Interviewer: The site offers a strand with backbone groups to hydrogen bond, flanked by helices that mix greasy and polar side chains. How does a small protein satisfy both?

Designer: This 65-residue minibinder pairs its first strand with that strand of the target, a gammaproteobacterial 2,3-dihydro-2,3-dihydroxybenzoate dehydrogenase, and sets a helix and a loop alongside. All structures and outcomes here are computed, with no experimental confirmation.

Interviewer: The target sequence is MLASVDRLDVLVNAAGILRMGATDQLSQDDWQQTFAVNVGGAFNLFQQTMGQFRRQQGGAIVTVASDAAHTPRLGMSAYGASKAALKSLALTVGLELAGSGVRCNLVSPGSTDTDMQRTLWVSDDAEQQRIRGFGEQFKLGIPLGKIARPEEIASTVLFLASDLASHITLQDIVVDGGSTLGA

The starting binder, our first parent sequence, is RRISLRYLFEDVDELSDIDDDYVVGAILVYRKNGERFARLIVYPKNSDDPMDNPKEKVFRLDDDD

Folding the sequences together gives this model.
């Protein structure tokens, strides 16, 4: 893939699948597939690209995690675990590449208007319920009063990938409209 | 100027032939022979082995991306 490129400017790791369920109801396949996609995909790309990043002495990596990596959510044990593992992996890679001038950061979205999120919308007022929160599920609402658009996540990814972020590395920027209260 | 990351959130013509069972899992922005490219790695959404057969699409980027 990279044998004939002059320079790799940016790698974005954005793979993610979500298999919902109580922990004792998730299948082994749910667990295995969640980790294969959410962690294994990024691991493979790090292995395939770190040599090029070192040779060229520069570049930027942005990894899309999730607020579920640090805020527990009912029904999301495999997903949250996978995103926590992904964050740990990405930070270690970033440390390994920092001496080569490569920046490595994460973006951790909250509720975002995507096909993945819409599969969770099971009622006519599902969007407003997510904005208000689910008290019996211990899920806080969104202080900004809206669900993020994909371009609002992508704007943060773009910033971290750009030279505007030239002194930012090993950071995880949570883009959740305030729903995790700065965590 | 904007960096070529619009593929994270826009429906682009270059992906119109990809089965809706796939998701964009990675974007690489790179240079080759003086030109800029985006390589998108697309993973199957509901495969028993999603990492076995990823698909790739490569697009040349114009100067305004």
């Amino acid at each position: 893939m990279l044998a004939s490129v002059d320079r790799l400017d940016v790698l974005v790791n954005a793979a993610g699948i979500l298999r919902m369920g109580a922990t004792d109801q998730l299948s082994q396949d749910d667990w295995q597939q969640t980790f294969a996609v959410n962690v294994g995909g990024a691991f493979n790309l790090f292995q395939q690209t770190m040599g090029q990043f070192r040779r060229q002495q520069g570049g930027a990596i942005v990894t899309v995690a999730s607020d579920a990596a640090h805020t527990p959510r009912l029904g999301m044990s495999a997903y949250g675990a996978s995103k926590a593992a992904l964050k740990s992996l990405a930070l270690t890679v970033g440390l390994e590449l920092a001496g080569s001038g490569v920046r490595c950061n994460l973006v951790s979205p909250g509720s975002t208007d995507t096909d993945m999120q819409r599969t969770l919308w099971v009622s006519d007022d599902a969007e407003q319920q997510r904005i208000r929160g689910f008290g019996e599920q211990f899920k806080l609402g969104i202080p900004l009063g809206k669900i993020a658009r994909p371009e609002e996540i992508a704007s943060t990814v773009l910033f971290l990938a750009s030279d505007l972020a030239s002194h930012i590395t090993l950071q995880d920027i949570v883009v959740d409209g305030g729903s995790t209260l700065g965590a | 100027r904007r960096i070529s990351l619009r593929y994270l959130f826009e429906d682009v013509d270059e992906l119109s032939d990809i089965d809706d069972d796939y998701v964009v899992g990675a974007i690489l922005v790179y240079r080759k022979n003086g030109e800029r490219f985006a390589r998108l790695i697309v993973y199957p959404k509901n495969s028993d082995d999603p990492m076995d057969n990823p698909k790739e699409k490569v697009f040349r980027l114009d100067d305004d991306d």

Take p.Asn33Asp + p.Pro54Arg, both in binder loops. Asn33 makes a backbone hydrogen bond to target Asp6, while Pro54 has no lasting contact. Is this mutant predicted to bind less well than the parent sequence?

Designer: No, it is predicted to bind better, and becomes the parent sequence. Asp33 keeps the bond despite the neighbouring negative charges, and Arg54 stays off the target. Binder Lys45 gains a salt bridge to target Asp115, but the edited residues' own contacts don't explain the improvement.

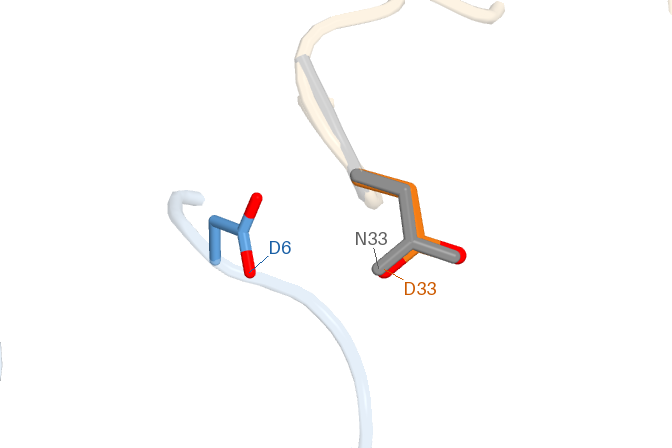
The p.Asn33Asp edit beside target Asp6, with the old side chain gray, the new one orange and target residues blue. Here and below, any dashes link polar atoms that lie close in one sampled model; some don't hold up in repeat predictions, and the text doesn't count them.

Interviewer: In p.Phe9Leu + p.Ala26Gln, Phe9 on the binder's helix rests against target Ala154, and Ala26 on its pairing strand grazes target Val12, Ala14 and Leu45. Tell me if this compromises predicted binding.

Designer: It strengthens it, so both edits carry forward. Leu9 meets target Ala154, Val157 and Leu158. Gln26 lies against target Leu11, Asn13 and Leu45, hydrogen bonding to Asn13 and the Gly41 backbone. Glutamine plausibly fills space that alanine leaves while satisfying polar groups, though either edit could drive the gain.

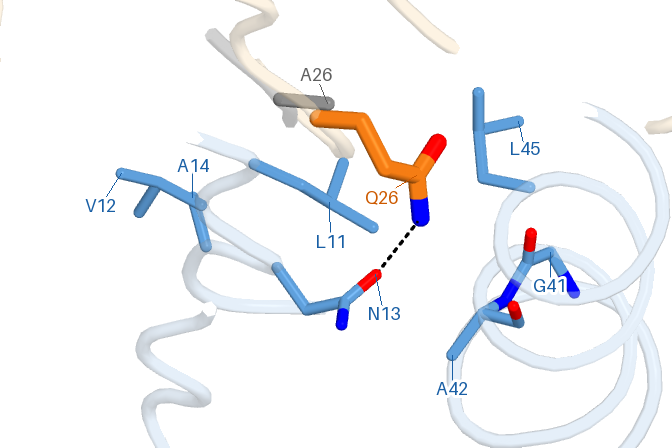
The p.Ala26Gln edit among target Leu11, Asn13, Gly41 and Leu45.

Interviewer: Binder Arg31 pairs with the backbone of target Asp6 and Arg7 and forms a salt bridge with Asp9. Loop residue Gly34 skims target Asp6. Briefly: p.Arg31Lys + p.Gly34Ser and predicted binding?

Designer: No appreciable effect, so the parent sequence stays. Lys31 preserves the pairing and salt bridge, and Ser34 remains peripheral. Either positive side chain seems adequate.

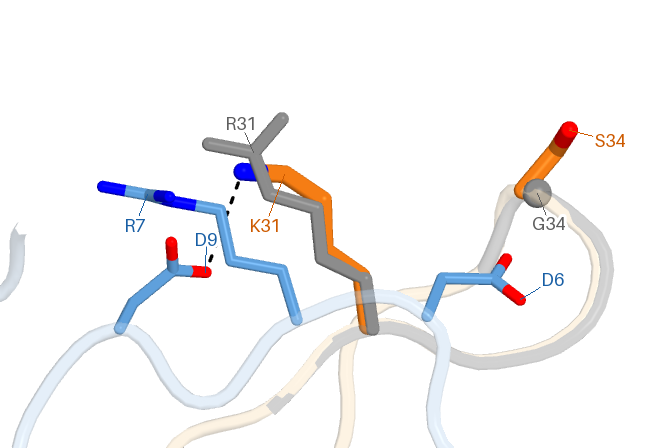
The p.Arg31Lys + p.Gly34Ser edits near target Asp6, Arg7 and Asp9.

Interviewer: Glu10 in the binder's helix leans on target Glu151, and Arg39 in its second strand brushes target Met1. Rank p.Glu10Pro + p.Arg39Asn against the parent sequence: which is expected to bind more strongly?

Designer: The parent sequence, which we keep. Asn39 still only brushes Met1, but Pro10 loses contact, and binder Arg6 lets go of target Ser155 and Leu158. Proline lacks the amide hydrogen a helix needs, so it may distort this segment.

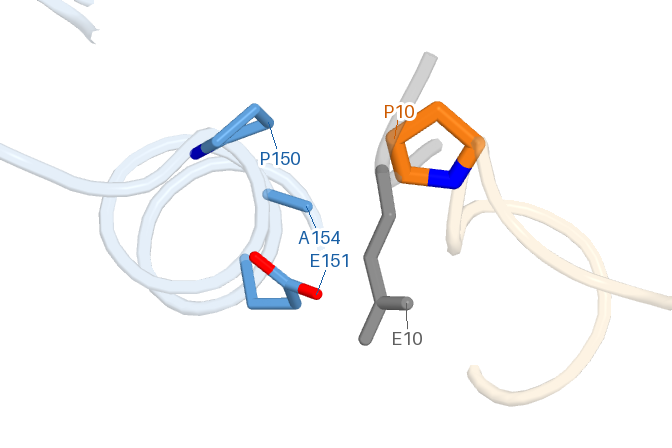
The p.Glu10Pro edit near target Pro150, Glu151 and Ala154.

Interviewer: Would p.Glu10Gln + p.Pro50Lys be a predicted gain or loss? Binder Glu10 touches target Glu151, and loop residue Pro50 sits against target Gln33 and Val37.

Designer: Neither, and the parent sequence stands. Gln10 makes only glancing contact, while Lys50 reaches target Ile17 and Val37. Position 10 apparently needs no negative charge, which fits the idea that proline disturbs the backbone.

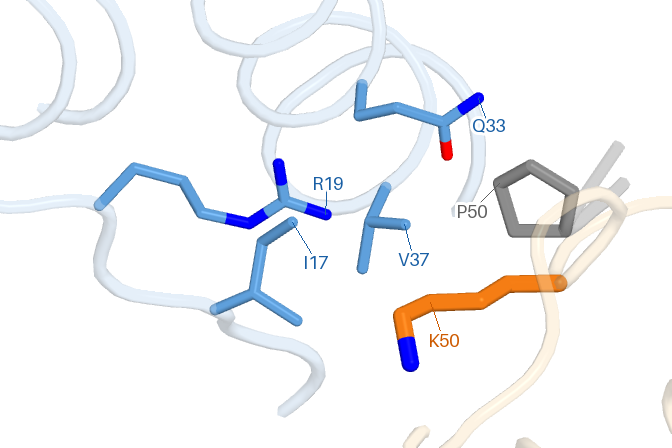
The p.Pro50Lys edit among target Ile17, Arg19, Gln33 and Val37.

Interviewer: Consider p.Arg31Lys + p.Met51Phe. Binder Arg31 bridges to target Asp9, and loop residue Met51 contacts target Ala36 and Gly41. Does the model have this mutant binding less well?

Designer: No, about as well, so neither edit is adopted. Lys31 again holds the salt bridge, and Phe51 rests on target Ala36. The ring seems to add little in this setting.

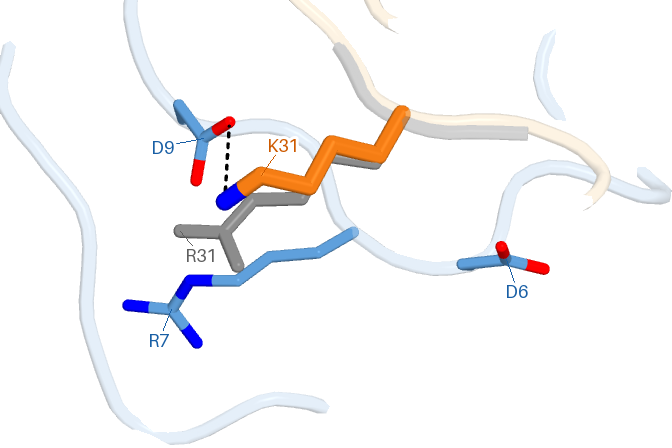
The p.Arg31Lys edit facing target Asp6, Arg7 and Asp9.

Interviewer: In the same binder loop, Lys45 now grazes target Ile17 and Arg19, and Asp48 has a backbone hydrogen bond with target Gln33. Tell me if p.Lys45Leu + p.Asp48Asn compromises modelled binding.

Designer: No, it looks intact, and the parent sequence is unchanged. Leu45 settles against target Ile17 and makes a backbone hydrogen bond with Arg19, while Asn48 loses the Gln33 bond. The changes may offset each other.

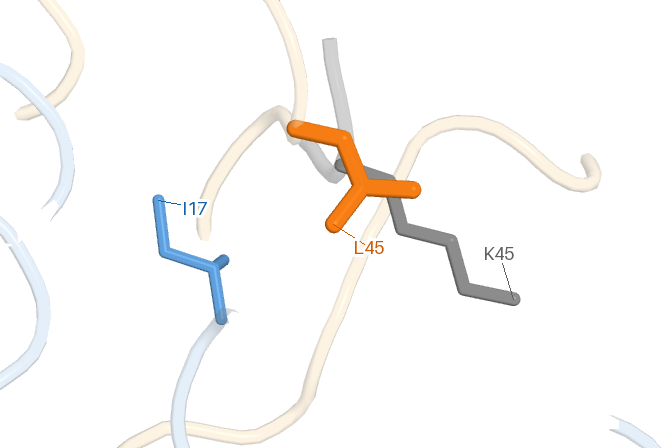
The p.Lys45Leu edit beside target Ile17.

Interviewer: Binder Arg6 hydrogen bonds to target Ser155 and lies along Leu158, while Met51 meets target Ala36 and Gly41. What do p.Arg6Thr + p.Met51Leu do to predicted binding?

Designer: Essentially nothing, so they are left behind. Thr6 keeps the Leu158 contact without the hydrogen bond, and Leu51 touches target Ala36 and Gly40. The Ser155 bond therefore seems dispensable.

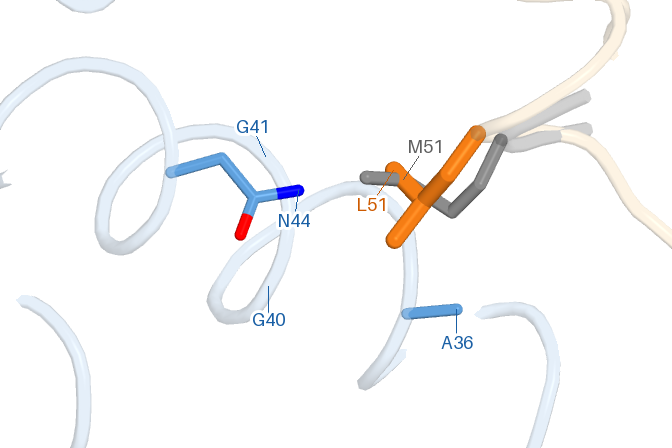
The p.Met51Leu edit near target Ala36, Gly40, Gly41 and Asn44.

Interviewer: Rank p.Asp48Leu + p.Met51Phe against the parent sequence, where binder Asp48 bonds to target Gln33 and Met51 touches Ala36 and Gly41. Which is predicted to bind more strongly?

Designer: The mutant appears stronger and becomes the parent sequence. Leu48 lies against target Gln33, and Phe51 reaches target Asn44 and Leu45. Since phenylalanine brings no gain alongside p.Arg31Lys, the benefit may come from leucine, or from both edits reseating the loop along the target helix.

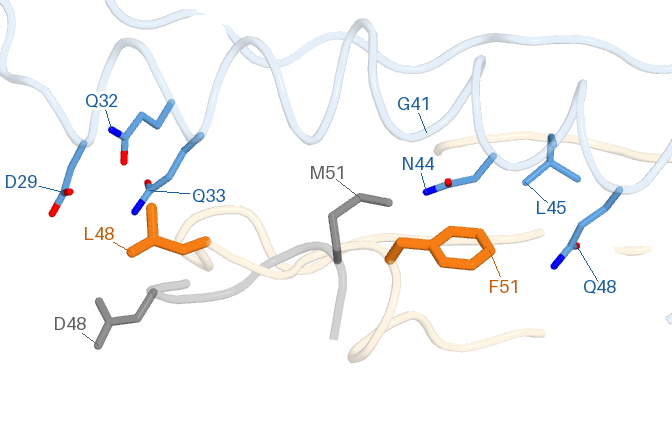
The p.Asp48Leu + p.Met51Phe edits along target Gln33, Asn44, Leu45 and Gln48.

Interviewer: In the binder's helix, Arg6 contacts target Ser155 and Leu158, and Leu9 contacts Val157 and Leu158. Would p.Arg6His + p.Leu9Tyr be a gain or a loss in the predictions?

Designer: A large loss, and both are discarded. The binder shifts, and neither new residue holds any steady contact. Threonine is tolerated at 6 and the starting phenylalanine makes contact at 9, so tyrosine's hydroxyl may suit this greasy patch poorly, though histidine could share the blame.

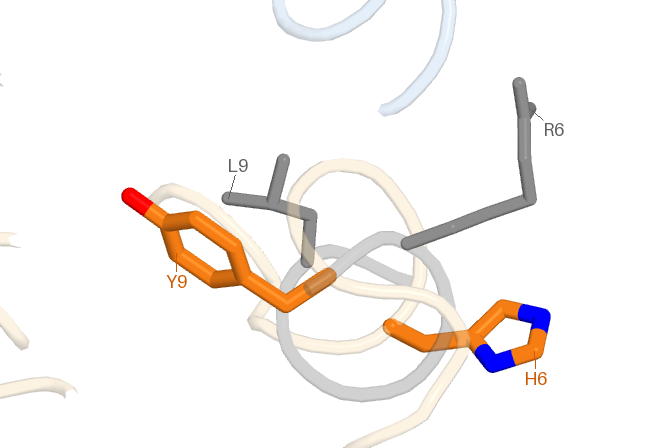
The p.Arg6His + p.Leu9Tyr edits, with the old binder laid onto the new pose and no target residue close enough to draw.

Interviewer: Binder Gln26 touches target Leu11 and Leu45 and hydrogen bonds to Asn13, while loop residue Asn46 hydrogen bonds to target Arg19. Is p.Gln26Leu + p.Asn46Asp expected to bind less well?

Designer: Yes, less well, so the parent sequence stays. Leu26 still touches target Asn13 and Leu45, but loses Leu11 and has no side-chain group to hydrogen bond. Asp46 trades Arg19 for a backbone bond with target Gln33. Either lost hydrogen bond could matter.

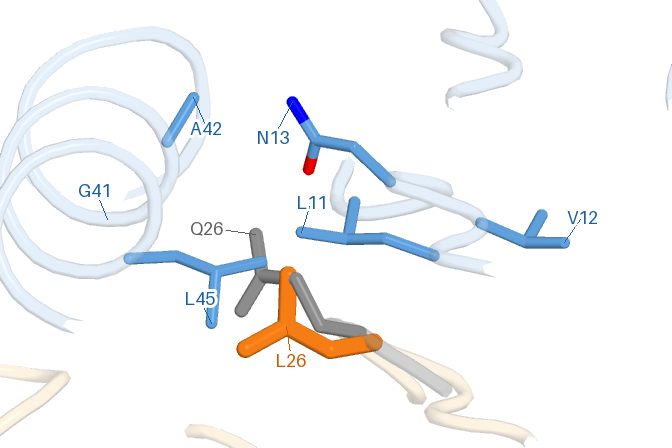
The p.Gln26Leu edit among target Leu11, Asn13 and Leu45.

Interviewer: Next is p.Gln26Trp + p.Ile27Met. Binder Gln26 has those same partners, and Ile27 pairs with the backbone of target Val12. Tell me if predicted binding suffers.

Designer: Yes, severely, and neither is kept. Trp26 contacts target Asn13, Ala15, Gly41 and Leu45 without the Asn13 hydrogen bond, and Met27 retains the pairing. The binder moves, and its helix loses contacts. The ring may be too bulky, although methionine also favors strands less than isoleucine does.

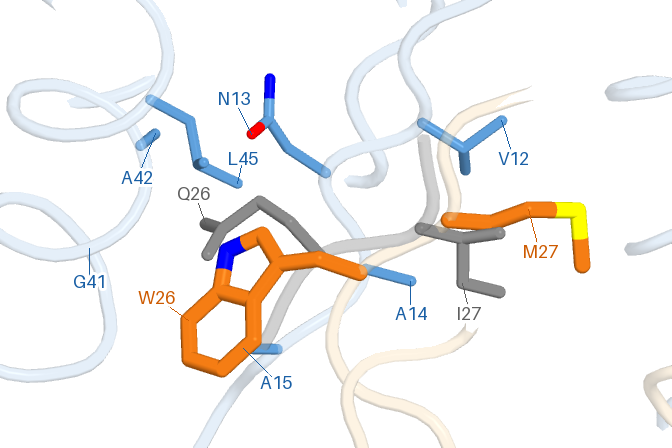
The p.Gln26Trp + p.Ile27Met edits near target Val12, Asn13, Ala15, Gly41 and Leu45.

Interviewer: Leu28 on the binder's pairing strand nestles among target Leu8, Leu11 and Leu45, and loop residue Ser47 skims target Gln33. Briefly: p.Leu28Phe + p.Ser47Arg and modelled binding?

Designer: They impair it greatly and are dropped. Phe28 keeps those partners and adds target Met1, while Arg47 has no stable contact. Binder Gln26 loses target Leu11 and Val23 loses target Ile17, so the larger ring may unseat the strand. Arginine's part is unresolved.

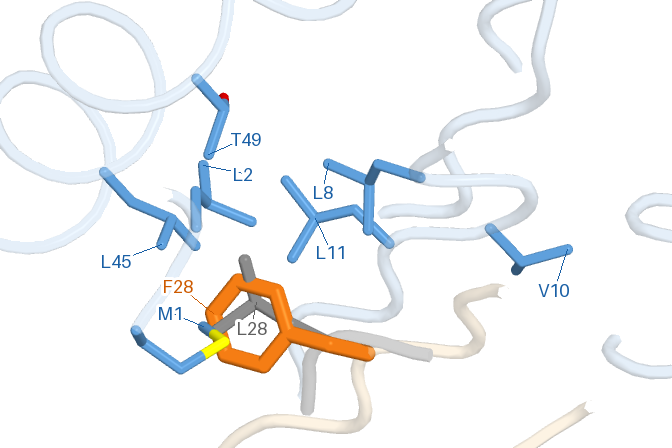
The p.Leu28Phe edit among target Met1, Leu8, Leu11 and Leu45.

Interviewer: With binder Leu28 in that leucine cluster and Asn46 bonded to target Arg19, how does p.Leu28Met + p.Asn46Met rank against the parent sequence?

Designer: The parent sequence is predicted to bind more strongly, and stays. Met28 touches target Leu8, Leu45 and Thr49 but misses Leu11, and Met46 loses contact altogether. Leucine's branched shape may fit better, or the missing Arg19 bond may be responsible.

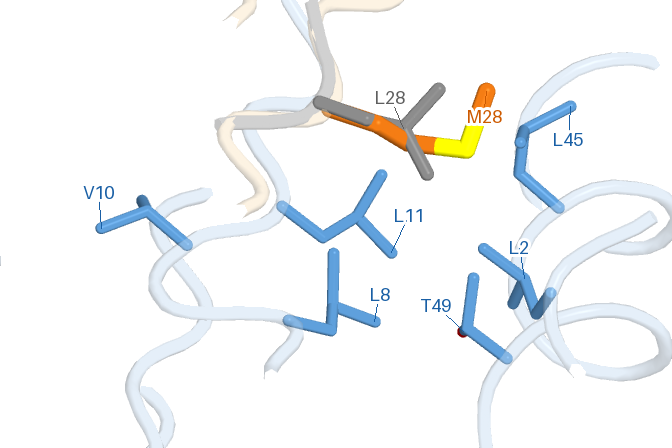
The p.Leu28Met edit near target Leu8, Leu11, Leu45 and Thr49.

Interviewer: Neither Asp11 in the binder's helix nor Arg60 in its third strand steadily touches the target. Would p.Asp11Asn + p.Arg60Glu be a predicted gain or loss?

Designer: A gain, and both are kept. The new residues also stay off the target. Elsewhere, binder Tyr43, Lys45 and Leu48 pick up target Ala15, Ile17 and Gln32, respectively. Any effect is presumably indirect, and the contacts don't reveal how.

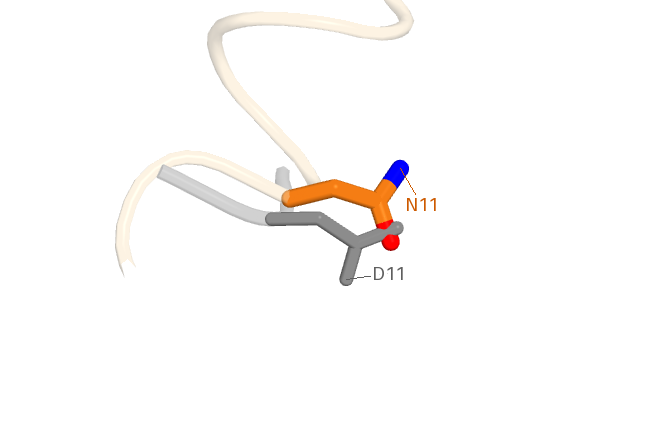
The p.Asp11Asn edit, with no target residue close enough to draw.

Interviewer: Which design comes out best overall?

Designer: That mutant, with a confidently modelled interface and far better predicted binding than the start. It carries p.Phe9Leu + p.Asp11Asn + p.Ala26Gln + p.Asn33Asp + p.Asp48Leu + p.Met51Phe + p.Pro54Arg + p.Arg60Glu.

Its sequence is RRISLRYLLENVDELSDIDDDYVVGQILVYRKDGERFARLIVYPKNSLDPFDNRKEKVFELDDDD

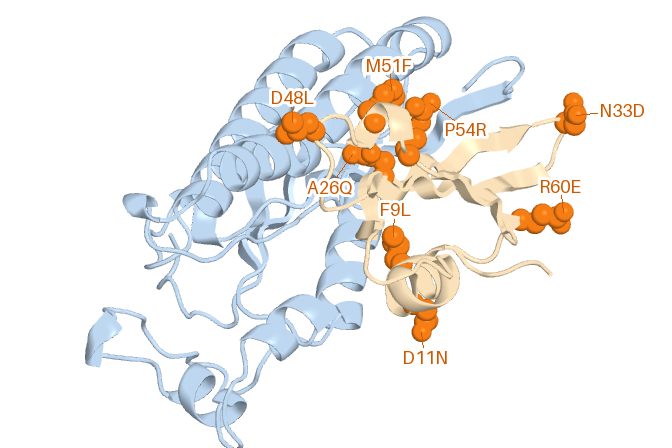
The whole final complex, with the target pale blue, the binder pale orange and side chains that differ from the start as orange spheres.

Interviewer: So what does this target want from a binder?

Designer: The predictions favor backbone pairing through binder positions 25, 27, 29 and 31, along the target from Asp6 to Ala15. On that binder strand, they favor glutamine at 26 to bond with target Asn13, leucine at 28 for the target's leucine cluster, and a positive side chain at 31 facing target Asp9.

On the flanks, they favor binder Leu9 against target Val157 and Leu158, Asn46 bonded to target Arg19, and hydrophobic Leu48 and Phe51 along the target helix running from Gln32 to Gln48.

They disfavor proline at binder position 10, tyrosine at 9, leucine or tryptophan at 26, phenylalanine or methionine at 28, and replacements that give up the bond from Asn46. Because the edits come in pairs, these preferences remain inferences about predicted binding.